# Mutating a nanobody against a Neuptuniibacter hemerythrin protein

The target is the hemerythrin HHE cation binding region protein from Neptuniibacter.

Target sequence: MKRVEALIPLSKDHHKALVTAKRIADLQAQAEQEIGEYWDAKREVIRDELLPHFSSEEHALGPLLTQDGDQYHQRLLDEHQMLLGLLAEKGSNNAFKFSELLKQHVRFEERELFPWLEANYSAEILERAMPEDYKA

Starting nanobody, numbered sequentially along the chain: QVQLQESGGGLVQAGGSLRLSCAASGSIRRVYDMDWDRQAPGKQRELVATISRNGRAGYADSVKGRFTISRDNAKNTVYLQMNSLKPEDTAVYYCNAEAVGDDGIITEYWGQGTQVTVSS

In silico complex, binder last:
Amino acid sequence: MKRVEALIPLSKDHHKALVTAKRIADLQAQAEQEIGEYWDAKREVIRDELLPHFSSEEHALGPLLTQDGDQYHQRLLDEHQMLLGLLAEKGSNNAFKFSELLKQHVRFEERELFPWLEANYSAEILERAMPEDYKA
Amino acid sequence: QVQLQESGGGLVQAGGSLRLSCAASGSIRRVYDMDWDRQAPGKQRELVATISRNGRAGYADSVKGRFTISRDNAKNTVYLQMNSLKPEDTAVYYCNAEAVGDDGIITEYWGQGTQVTVSS
């Protein structure tokens, strides 16, 4: 029920990411030019925020996703690359695709990946896996 | 709740400079992105510049190289340095912040706006 302490910093990043996804999705009511201007200004800032987050998950959590966790590991890597690919390009269509995938990705991690880790590893093991940058 | 107050607008001749400020106050637990938007008469509001909590900035193409966004996290204040101003920059400039107040929810807040008028 409660998130293991070692994973809370990642969940805080996810809260911000969901707000970002919602803000982009809400742009559907705007004119195409305003959507494009928003995306063009924001996409590199978003990328720079997500890169350290993705790297920490891949390097800290990836090694734990063996055996029964292999499918979670593959999905983590695939979705991170897809998200970065969308951020690399201008255009309002990329913004909406990014918003939807980001929402799905955060939900995957919070509802499937993190609970699996919490069920398969002790809090102590998870704490030792997380980099010092992410320790509370 | 969180309140945003802009200052620094005014009338300036083309080629001139202005510096806008916007301070967030109230029951604030954390401020994330802070943005400057503008709205010219008869146009939709558009993002001008954004800055993340960690200081990463982004700009609309129309202002790139002329405007600089910065922030002071200790004061929850964002600044927009506007150089080489053009009549096309004439607009009401709005401050926006994504912030967490007492309820723990990230919410978008807007200031009242400050008028910038660039005369030819």
């Amino acid at each position: 029920m409660k998130r293991v302490e070692a994973l809370i910093p990642l969940s805080k990043d996810h809260h911000k990411a969901l707000v970002t996804a919602k803000r982009i999705a809400d742009l559907q009511a705007q004119a195409e030019q305003e959507i494009g201007e928003y995306w063009d200004a924001k996409r590199e800032v978003i990328r720079d925020e997500l890169l350290p987050h993705f790297s920490s998950e891949e390097h800290a959590l990836g090694p734990l996703l063996t055996q029964d966790g292999d499918q979670y590991h593959q999905r983590l890597l695939d979705e991170h690359q897809m998200l970065l690919g969308l951020l690399a390009e201008k255009g309002s269509n990329n913004a909406f695709k990014f918003s939807e995938l980001l929402k799905q990705h955060v939900r995957f991690e919070e509802r499937e990946l993190f609970p699996w880790l919490e069920a398969n590893y002790s809090a102590e093991i998870l704490e030792r896996a997380m980099p010092e940058d992410y320790k509370a | 709740q969180v309140q945003l107050q802009e200052s620094g607008g005014g009338l300036v001749q083309a080629g001139g400079s202005l510096r806008l400020s916007c301070a967030a106050s109230g029951s604030i637990r954390r401020v994330y992105d802070m943005d400057w938007d503008r709205q010219a008469p008869g146009k939709q509001r558009e993002l001008v510049a954004t800055i993340s909590r960690n200081g990463r900035a982004g700009y609309a193409d129309s202002v790139k190289g002329r405007f600089t966004i910065s922030r002071d996290n200790a004061k929850n204040t964002v600044y927009l340095q506007m150089n080489s101003l053009k009549p096309e920059d004439t607009a009401v400039y709005y401050c926006n912040a994504e912030a967490v107040g007492d309820d723990g929810i990230i919410t978008e807040y807007w200031g009242q706006g400050t008028q910038v008028t660039v005369s030819s």

All structures and binding effects here are model predictions, and experiments could show something different.

## G58A/I106V

Q: What happens when the nanobody's Gly58 gains a methyl group and its Ile106 loses one?

A: The mutant is predicted to be damaging, so the starting sequence remains the working design. Gly58 in CDR2 grazes the target's Ala41 and Val45, while Ile106 in CDR3 rests against its His15, Lys16 and Val19. The mutant cannot be placed reliably on the target. Crowding at 58 or thinner packing at 106 could be responsible.

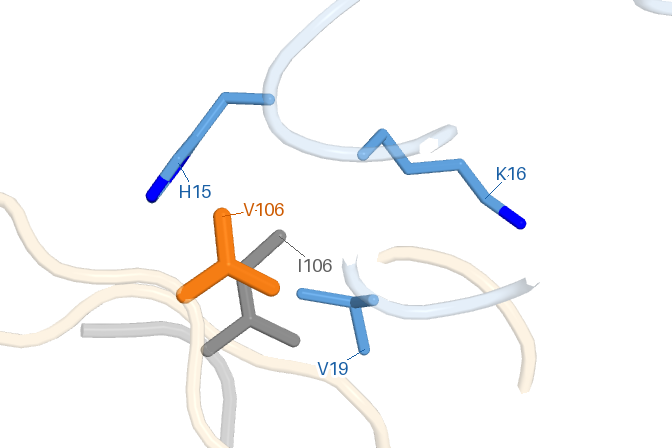
I106V beside the target's His15, Lys16 and Val19, with the old side chain gray, the new one orange and target residues blue. These views use one predicted model apiece and draw its polar contacts as dashes; the text follows the consensus of the predictions, so the two can differ.

## N54R

Q: How does arginine fare at CDR2 position 54?

A: N54R is predicted to be advantageous and joins the working design. Asn54 has no lasting contact, whereas the longer arginine just reaches the target's Asp48 and Pro52. No salt bridge appears, but positive charge near this acidic stretch may help.

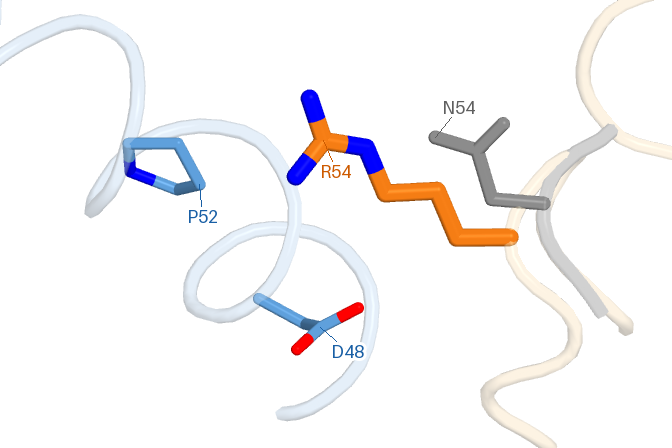
N54R with the target's Asp48 and Pro52.

## D35L/I106T

Q: What follows from leucine at CDR1 position 35 and threonine at 106?

A: This pair is predicted to be severely damaging and is dropped. The nanobody's Asp35 forms salt bridges with the target's Arg23 and Lys42, which leucine cannot do. Threonine also offers less hydrophobic surface than Ile106 to the target's His15, Lys16 and Val19. No dependable binding pose emerges, and either mutation could be the cause.

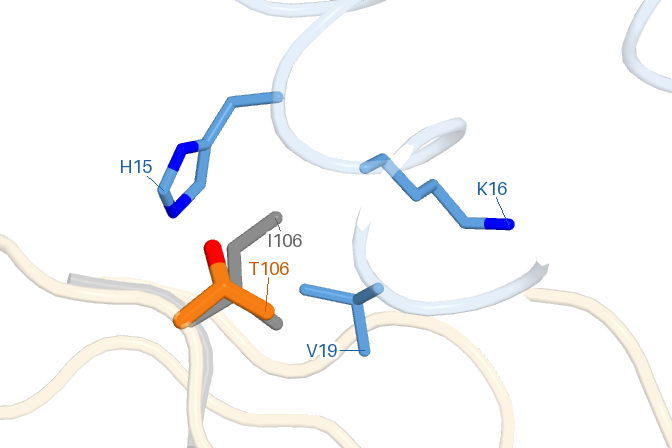
I106T with the target's His15, Lys16 and Val19.

## D33N

Q: What if the nanobody's Asp33 becomes its neutral amide?

A: D33N is predicted to be highly damaging, and aspartate stays. This CDR1 residue bridges the target's Lys16 and Lys42, despite lying near the like-charged Glu49. With asparagine, the complex is no longer modelled with confidence. Since the shape hardly changes, the negative charge is probably what matters.

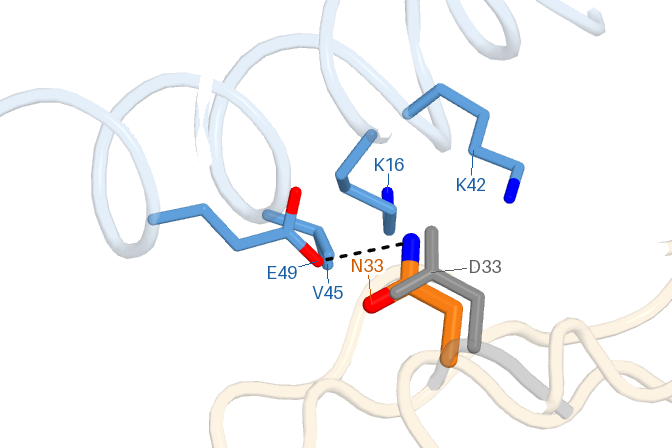
D33N among the target's Lys16, Lys42, Val45 and Glu49.

## D35E

Q: How does a longer acid do at nanobody position 35?

A: The mutation is predicted to be tolerated, with no clear gain, so Asp35 is retained. Glutamate makes the same salt bridges to the target's Arg23 and Lys42. These flexible partners can presumably adjust to an extra methylene.

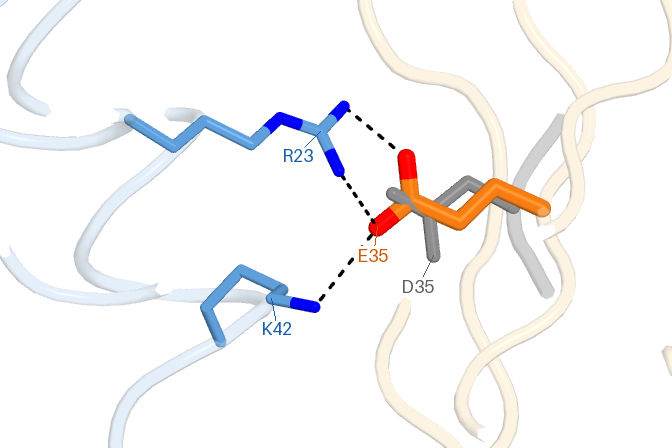
D35E with the target's Arg23 and Lys42.

## N96L

Q: What does leucine do in place of CDR3's Asn96?

A: N96L is predicted to be tolerated, ranking about level with the working design, and is not adopted. Asn96 hydrogen-bonds to the target's Arg23 in the starting model but only brushes it in the working design. Leucine does likewise, suggesting that the amide contributes little.

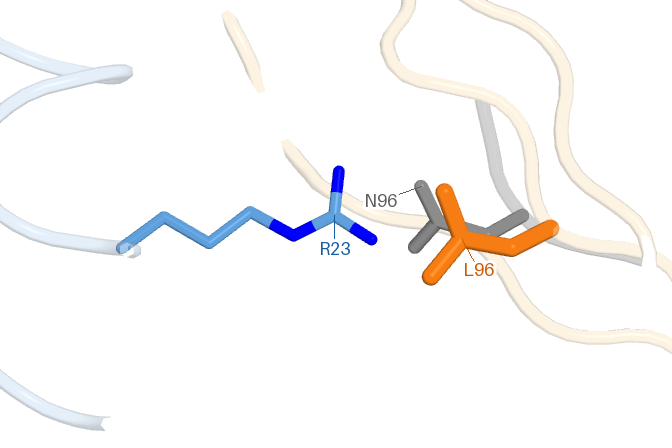
N96L with the target's Arg23.

## D33H/I106M

Q: What comes of histidine at nanobody position 33 with methionine at 106?

A: The combination is predicted to be very damaging and is discarded. Histidine lacks the charge that pairs Asp33 with the target's Lys16 and Lys42, and methionine replaces the branched side chain lying against its His15, Lys16 and Val19. The mutant's placement is uncertain. Given D33N, the lost acid could be explanation enough, leaving methionine's effect unknown.

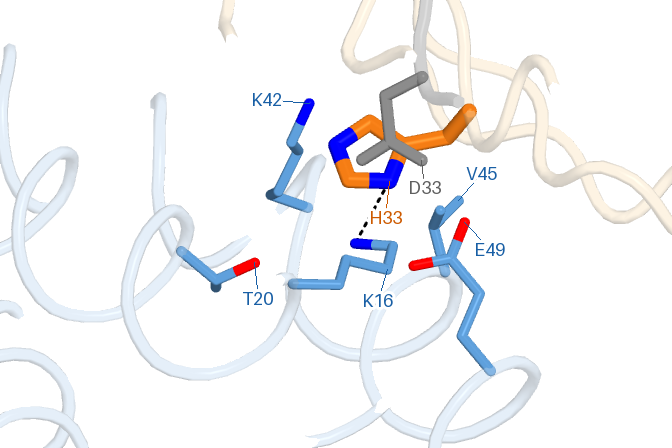
D33H among the target's Lys16, Thr20, Lys42, Val45 and Glu49.

## A57F/Y59T

Q: What if CDR2 gains an aromatic ring at 57 and loses one at 59?

A: The mutant is predicted to be damaging, so neither change is kept. Phe57 skims the target's Val45 just as alanine does, and Thr59 touches its Ala41 as lightly as tyrosine does. Farther away, the nanobody's framework Gln44 stops packing against the target's Glu34. The local contacts do not explain the decline.

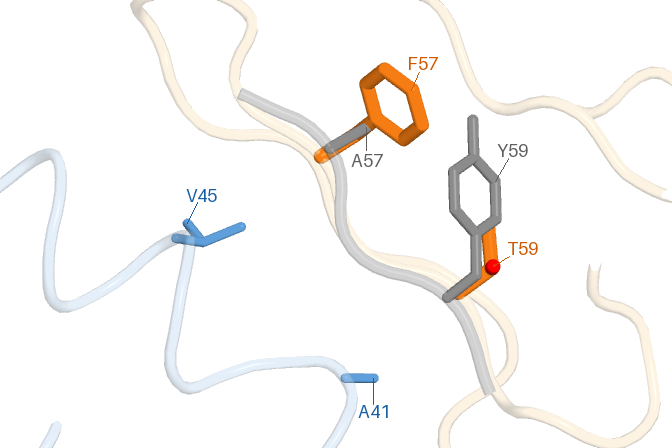
A57F/Y59T with the target's Ala41 and Val45.

## A57T/I105T

Q: How do threonines fare at CDR2 position 57 and CDR3 position 105?

A: Together they are predicted to be strongly damaging and are set aside. Thr57 keeps alanine's faint contact with the target's Val45, and Thr105 sits more closely against its His15 than isoleucine does. Elsewhere, the target's Arg23 trades a salt bridge with the nanobody's Glu98 for one with framework Asp37. Glu98 now packs on the target's Val19, and the nanobody's Gln44 leaves the target's Glu34. These shifts give no clear reason for so large a drop.

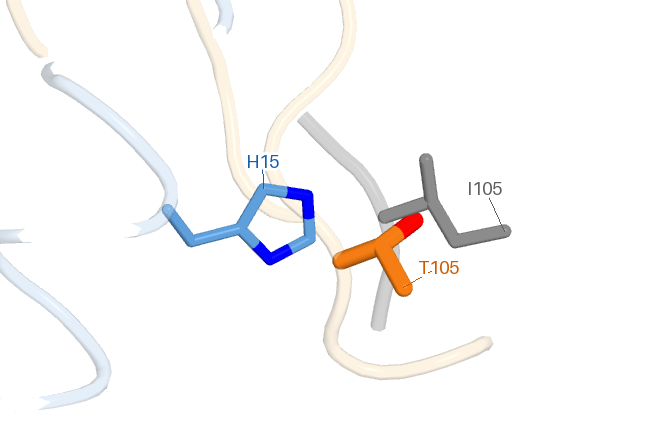
I105T with the target's His15.

## E98P

Q: What is the effect of proline in place of CDR3's Glu98?

A: E98P is predicted to be highly advantageous and enters the working design. Glutamate's salt bridges to the target's Lys16 and Arg23 give way to proline packing against Lys16. The nanobody's Arg30 and Tyr32 gain a salt bridge and a hydrogen bond, respectively, to the target's Asp13, while its Gln44 loses contact with the target's Ala31 and Glu34. Proline may hold CDR3 in a suitable shape, and other nanobody acids are available to pair with the basic residues.

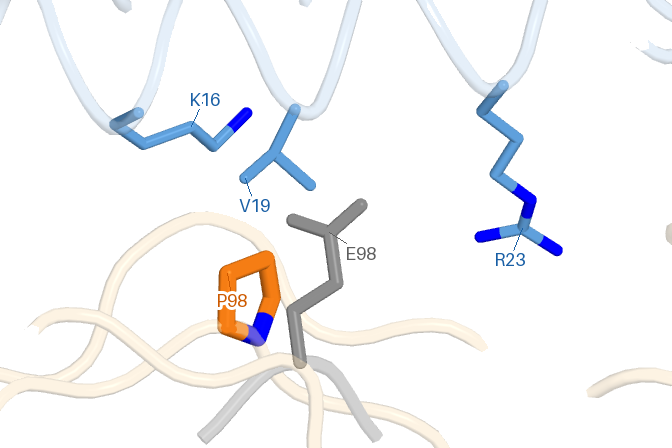
E98P with the target's Lys16, Val19 and Arg23.

## G58P/Y59S

Q: What happens with proline at CDR2 position 58 and serine at 59?

A: This mutant is predicted to be tolerated, without improving on the working design, and is not carried forward. Pro58 packs against the target's Ala41, Glu44 and Val45, where glycine makes only slight contact. Ser59, like tyrosine, grazes Ala41. The nanobody's Ser52 gains packing on the target's Val45, but its Arg30 and Tyr32 let go of the target's Asp13. Gains and losses may cancel.

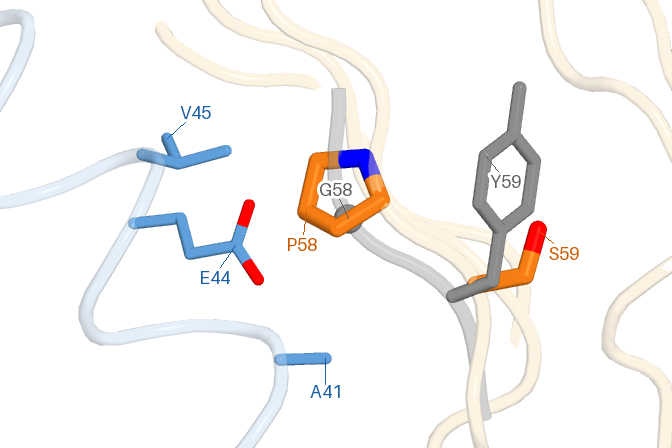
G58P/Y59S with the target's Ala41, Glu44 and Val45.

## I51V/R56F

Q: How does CDR2 respond to valine at 51 and phenylalanine at 56?

A: The pair is predicted to be severely damaging and goes no further. Val51 loses isoleucine's light touch on the target's Val45. Arg56 lies along the target's Glu44, Val45 and Asp48, forming a salt bridge to Glu44, while phenylalanine lies on Val45, Asp48 and Glu49 without one. The nanobody's contacts with the target's Asp13 also disappear, as does Ser52's packing on the target's Asp48. A nonpolar ring probably suits this acidic surface poorly, though I51V may share the blame.

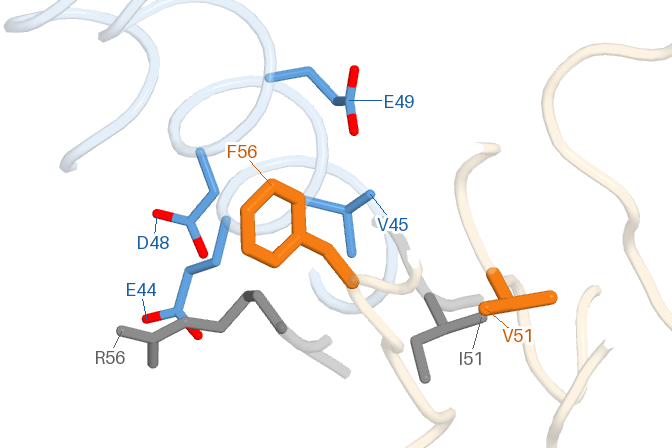
I51V/R56F with the target's Glu44, Val45, Asp48 and Glu49.

## G101T

Q: What does threonine do at CDR3 position 101?

A: G101T is predicted to be damaging, so glycine remains. Neither residue touches the target consistently, and contacts offer no explanation. The loop may need a backbone conformation that is easier for glycine.

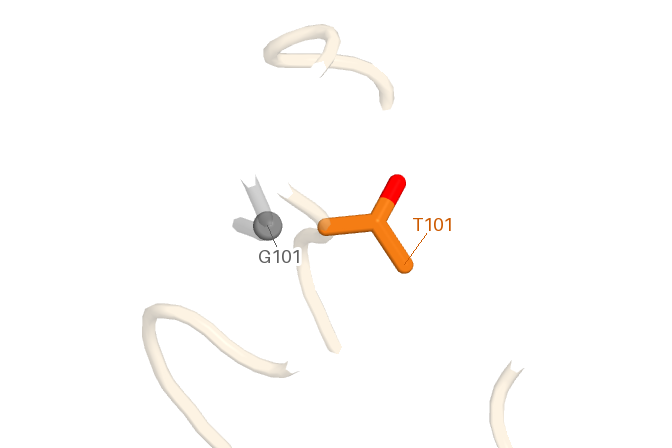
G101T, with no target residue near enough to draw.

## R53N

Q: What if CDR2's Arg53 becomes asparagine?

A: This change is predicted to be very damaging, and arginine stays. Arg53 engages the target's Glu49 through packing, a salt bridge and a backbone hydrogen bond. The shorter, neutral asparagine makes no steady contact, so both reach and charge seem to count.

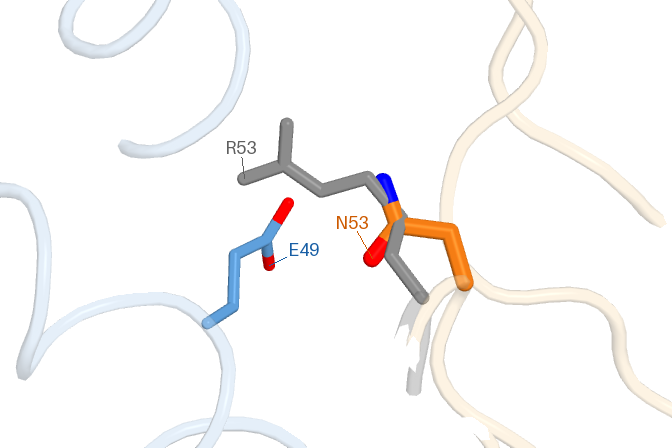
R53N with the target's Glu49.

## I51D

Q: How does an acid fare at CDR2 position 51?

A: I51D is predicted to be strongly damaging and is rejected. Isoleucine's marginal contact with the target's Val45 vanishes. The nanobody's Arg56 gains a salt bridge to the target's Asp48, but its Arg30 and Tyr32 lose Asp13. This isoleucine usually faces a nanobody's core, so changing it may unsettle CDR2, which would also fit I51V/R56F.

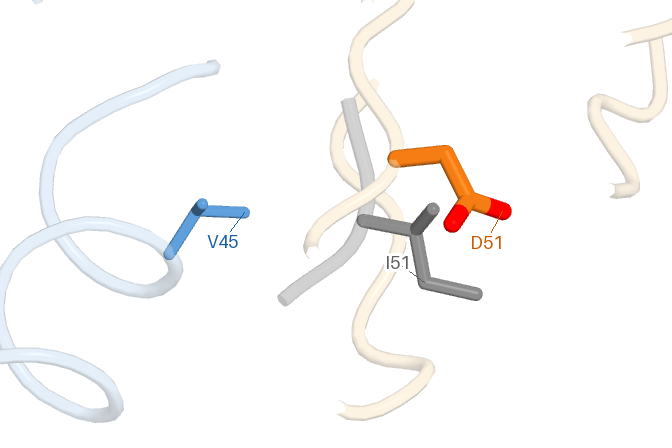
I51D with the target's Val45.

## P98T

Q: What happens when the nanobody's Pro98 becomes threonine?

A: P98T is predicted to be damaging, and proline is kept. Both residues pack against the target's Lys16. The nanobody's Gln44 regains its hydrogen bond to the target's Ala31 backbone, but the contacts with Asp13 go, along with packing between the nanobody's Asp33 and the target's Glu49. Proline outranks both glutamate and threonine, which suggests that its backbone constraint matters.

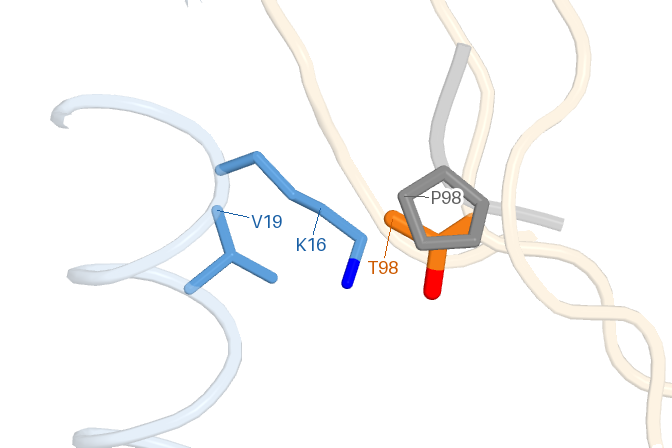
P98T with the target's Lys16 and Val19.

## G58I

Q: What does isoleucine do at CDR2 position 58?

A: The mutation is predicted to be severely damaging, so Gly58 stays. Glycine sits just within reach of the target's Ala41 and Val45, and with isoleucine no trustworthy pose is found. Bulk may crowd this helix. Yet proline is tolerated alongside Y59S, while the alanine-containing pair is damaging, so size alone is unlikely to be the rule.

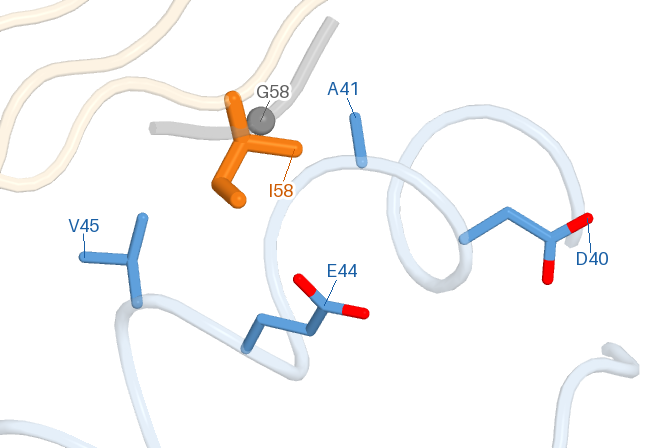
G58I with the target's Asp40, Ala41, Glu44 and Val45.

## A57T/V100E

Q: How does threonine at CDR2 position 57 do with glutamate at CDR3 position 100?

A: This mutant is predicted to be advantageous, and both mutations join the working design. Thr57 grazes the target's Val45 much as alanine does. Val100 has no stable partner, whereas Glu100 packs against the target's Lys12 and forms a salt bridge with it. The nanobody's Gln44 gains contacts with the target's Ala31 to Gln33 loop, while the Asp13 contacts and the bridge from nanobody Asp35 to target Arg23 are lost. The new charge pair is a plausible source of the gain, but neither mutation is tested alone.

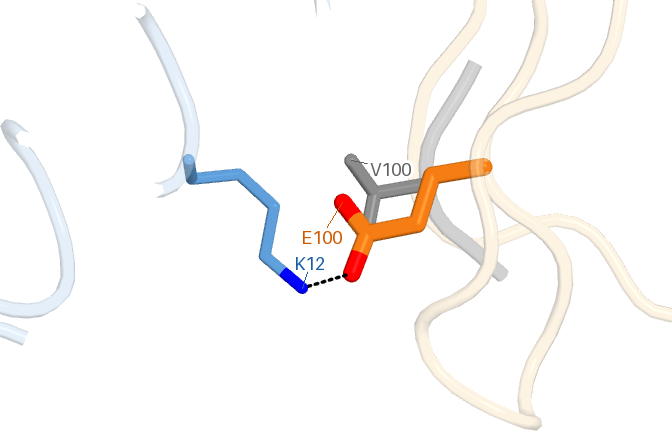
V100E with the target's Lys12.

## The resulting nanobody

The best design overall carries N54R/A57T/E98P/V100E. It ranks far above the start, and its interface is predicted with confidence.

Final sequence: QVQLQESGGGLVQAGGSLRLSCAASGSIRRVYDMDWDRQAPGKQRELVATISRRGRTGYADSVKGRFTISRDNAKNTVYLQMNSLKPEDTAVYYCNAPAEGDDGIITEYWGQGTQVTVSS

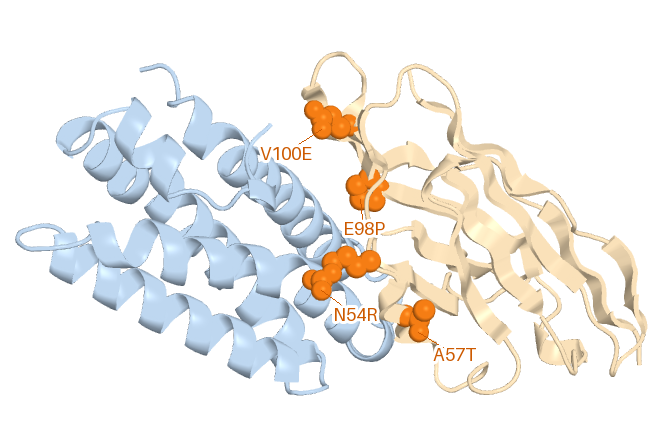
The whole final complex, with the target pale blue, the nanobody pale orange and side chains that differ from the start as orange spheres.

## What this target wants from a binder

The predictions favor acids facing the target's basic residues. In the final model, the nanobody's Asp33 pairs with Lys16 and Lys42, Asp35 with Lys42, Asp37 and Glu108 with Arg23, and Glu100 with Lys12. Asp33 has the clearest support, and position 35 accepts either acid. Position 98 is the exception, where proline is preferred even at the cost of salt bridges.

Opposite the target's acidic Glu44, Asp48 and Glu49, the predictions favor arginines in CDR2. Single mutations support those at 53 and 54, although neither is a prominent contact in the final model. The case for Arg56 rests on a double mutant.

Packing completes the modelled interface. The nanobody's Tyr32, Pro98 and Ile106 cover the target's His15, Lys16 and Val19 patch, and its Leu47 rests on the target's Tyr38 and Lys42. Every mutant that replaces Ile106 ranks lower, though always with a second change present.

The predictions argue against neutralizing the nanobody's Asp33 or Arg53, placing an acid at 51, putting isoleucine at 58, or introducing threonine at 98 or 101. A residue that scarcely touches this target is not necessarily free to change.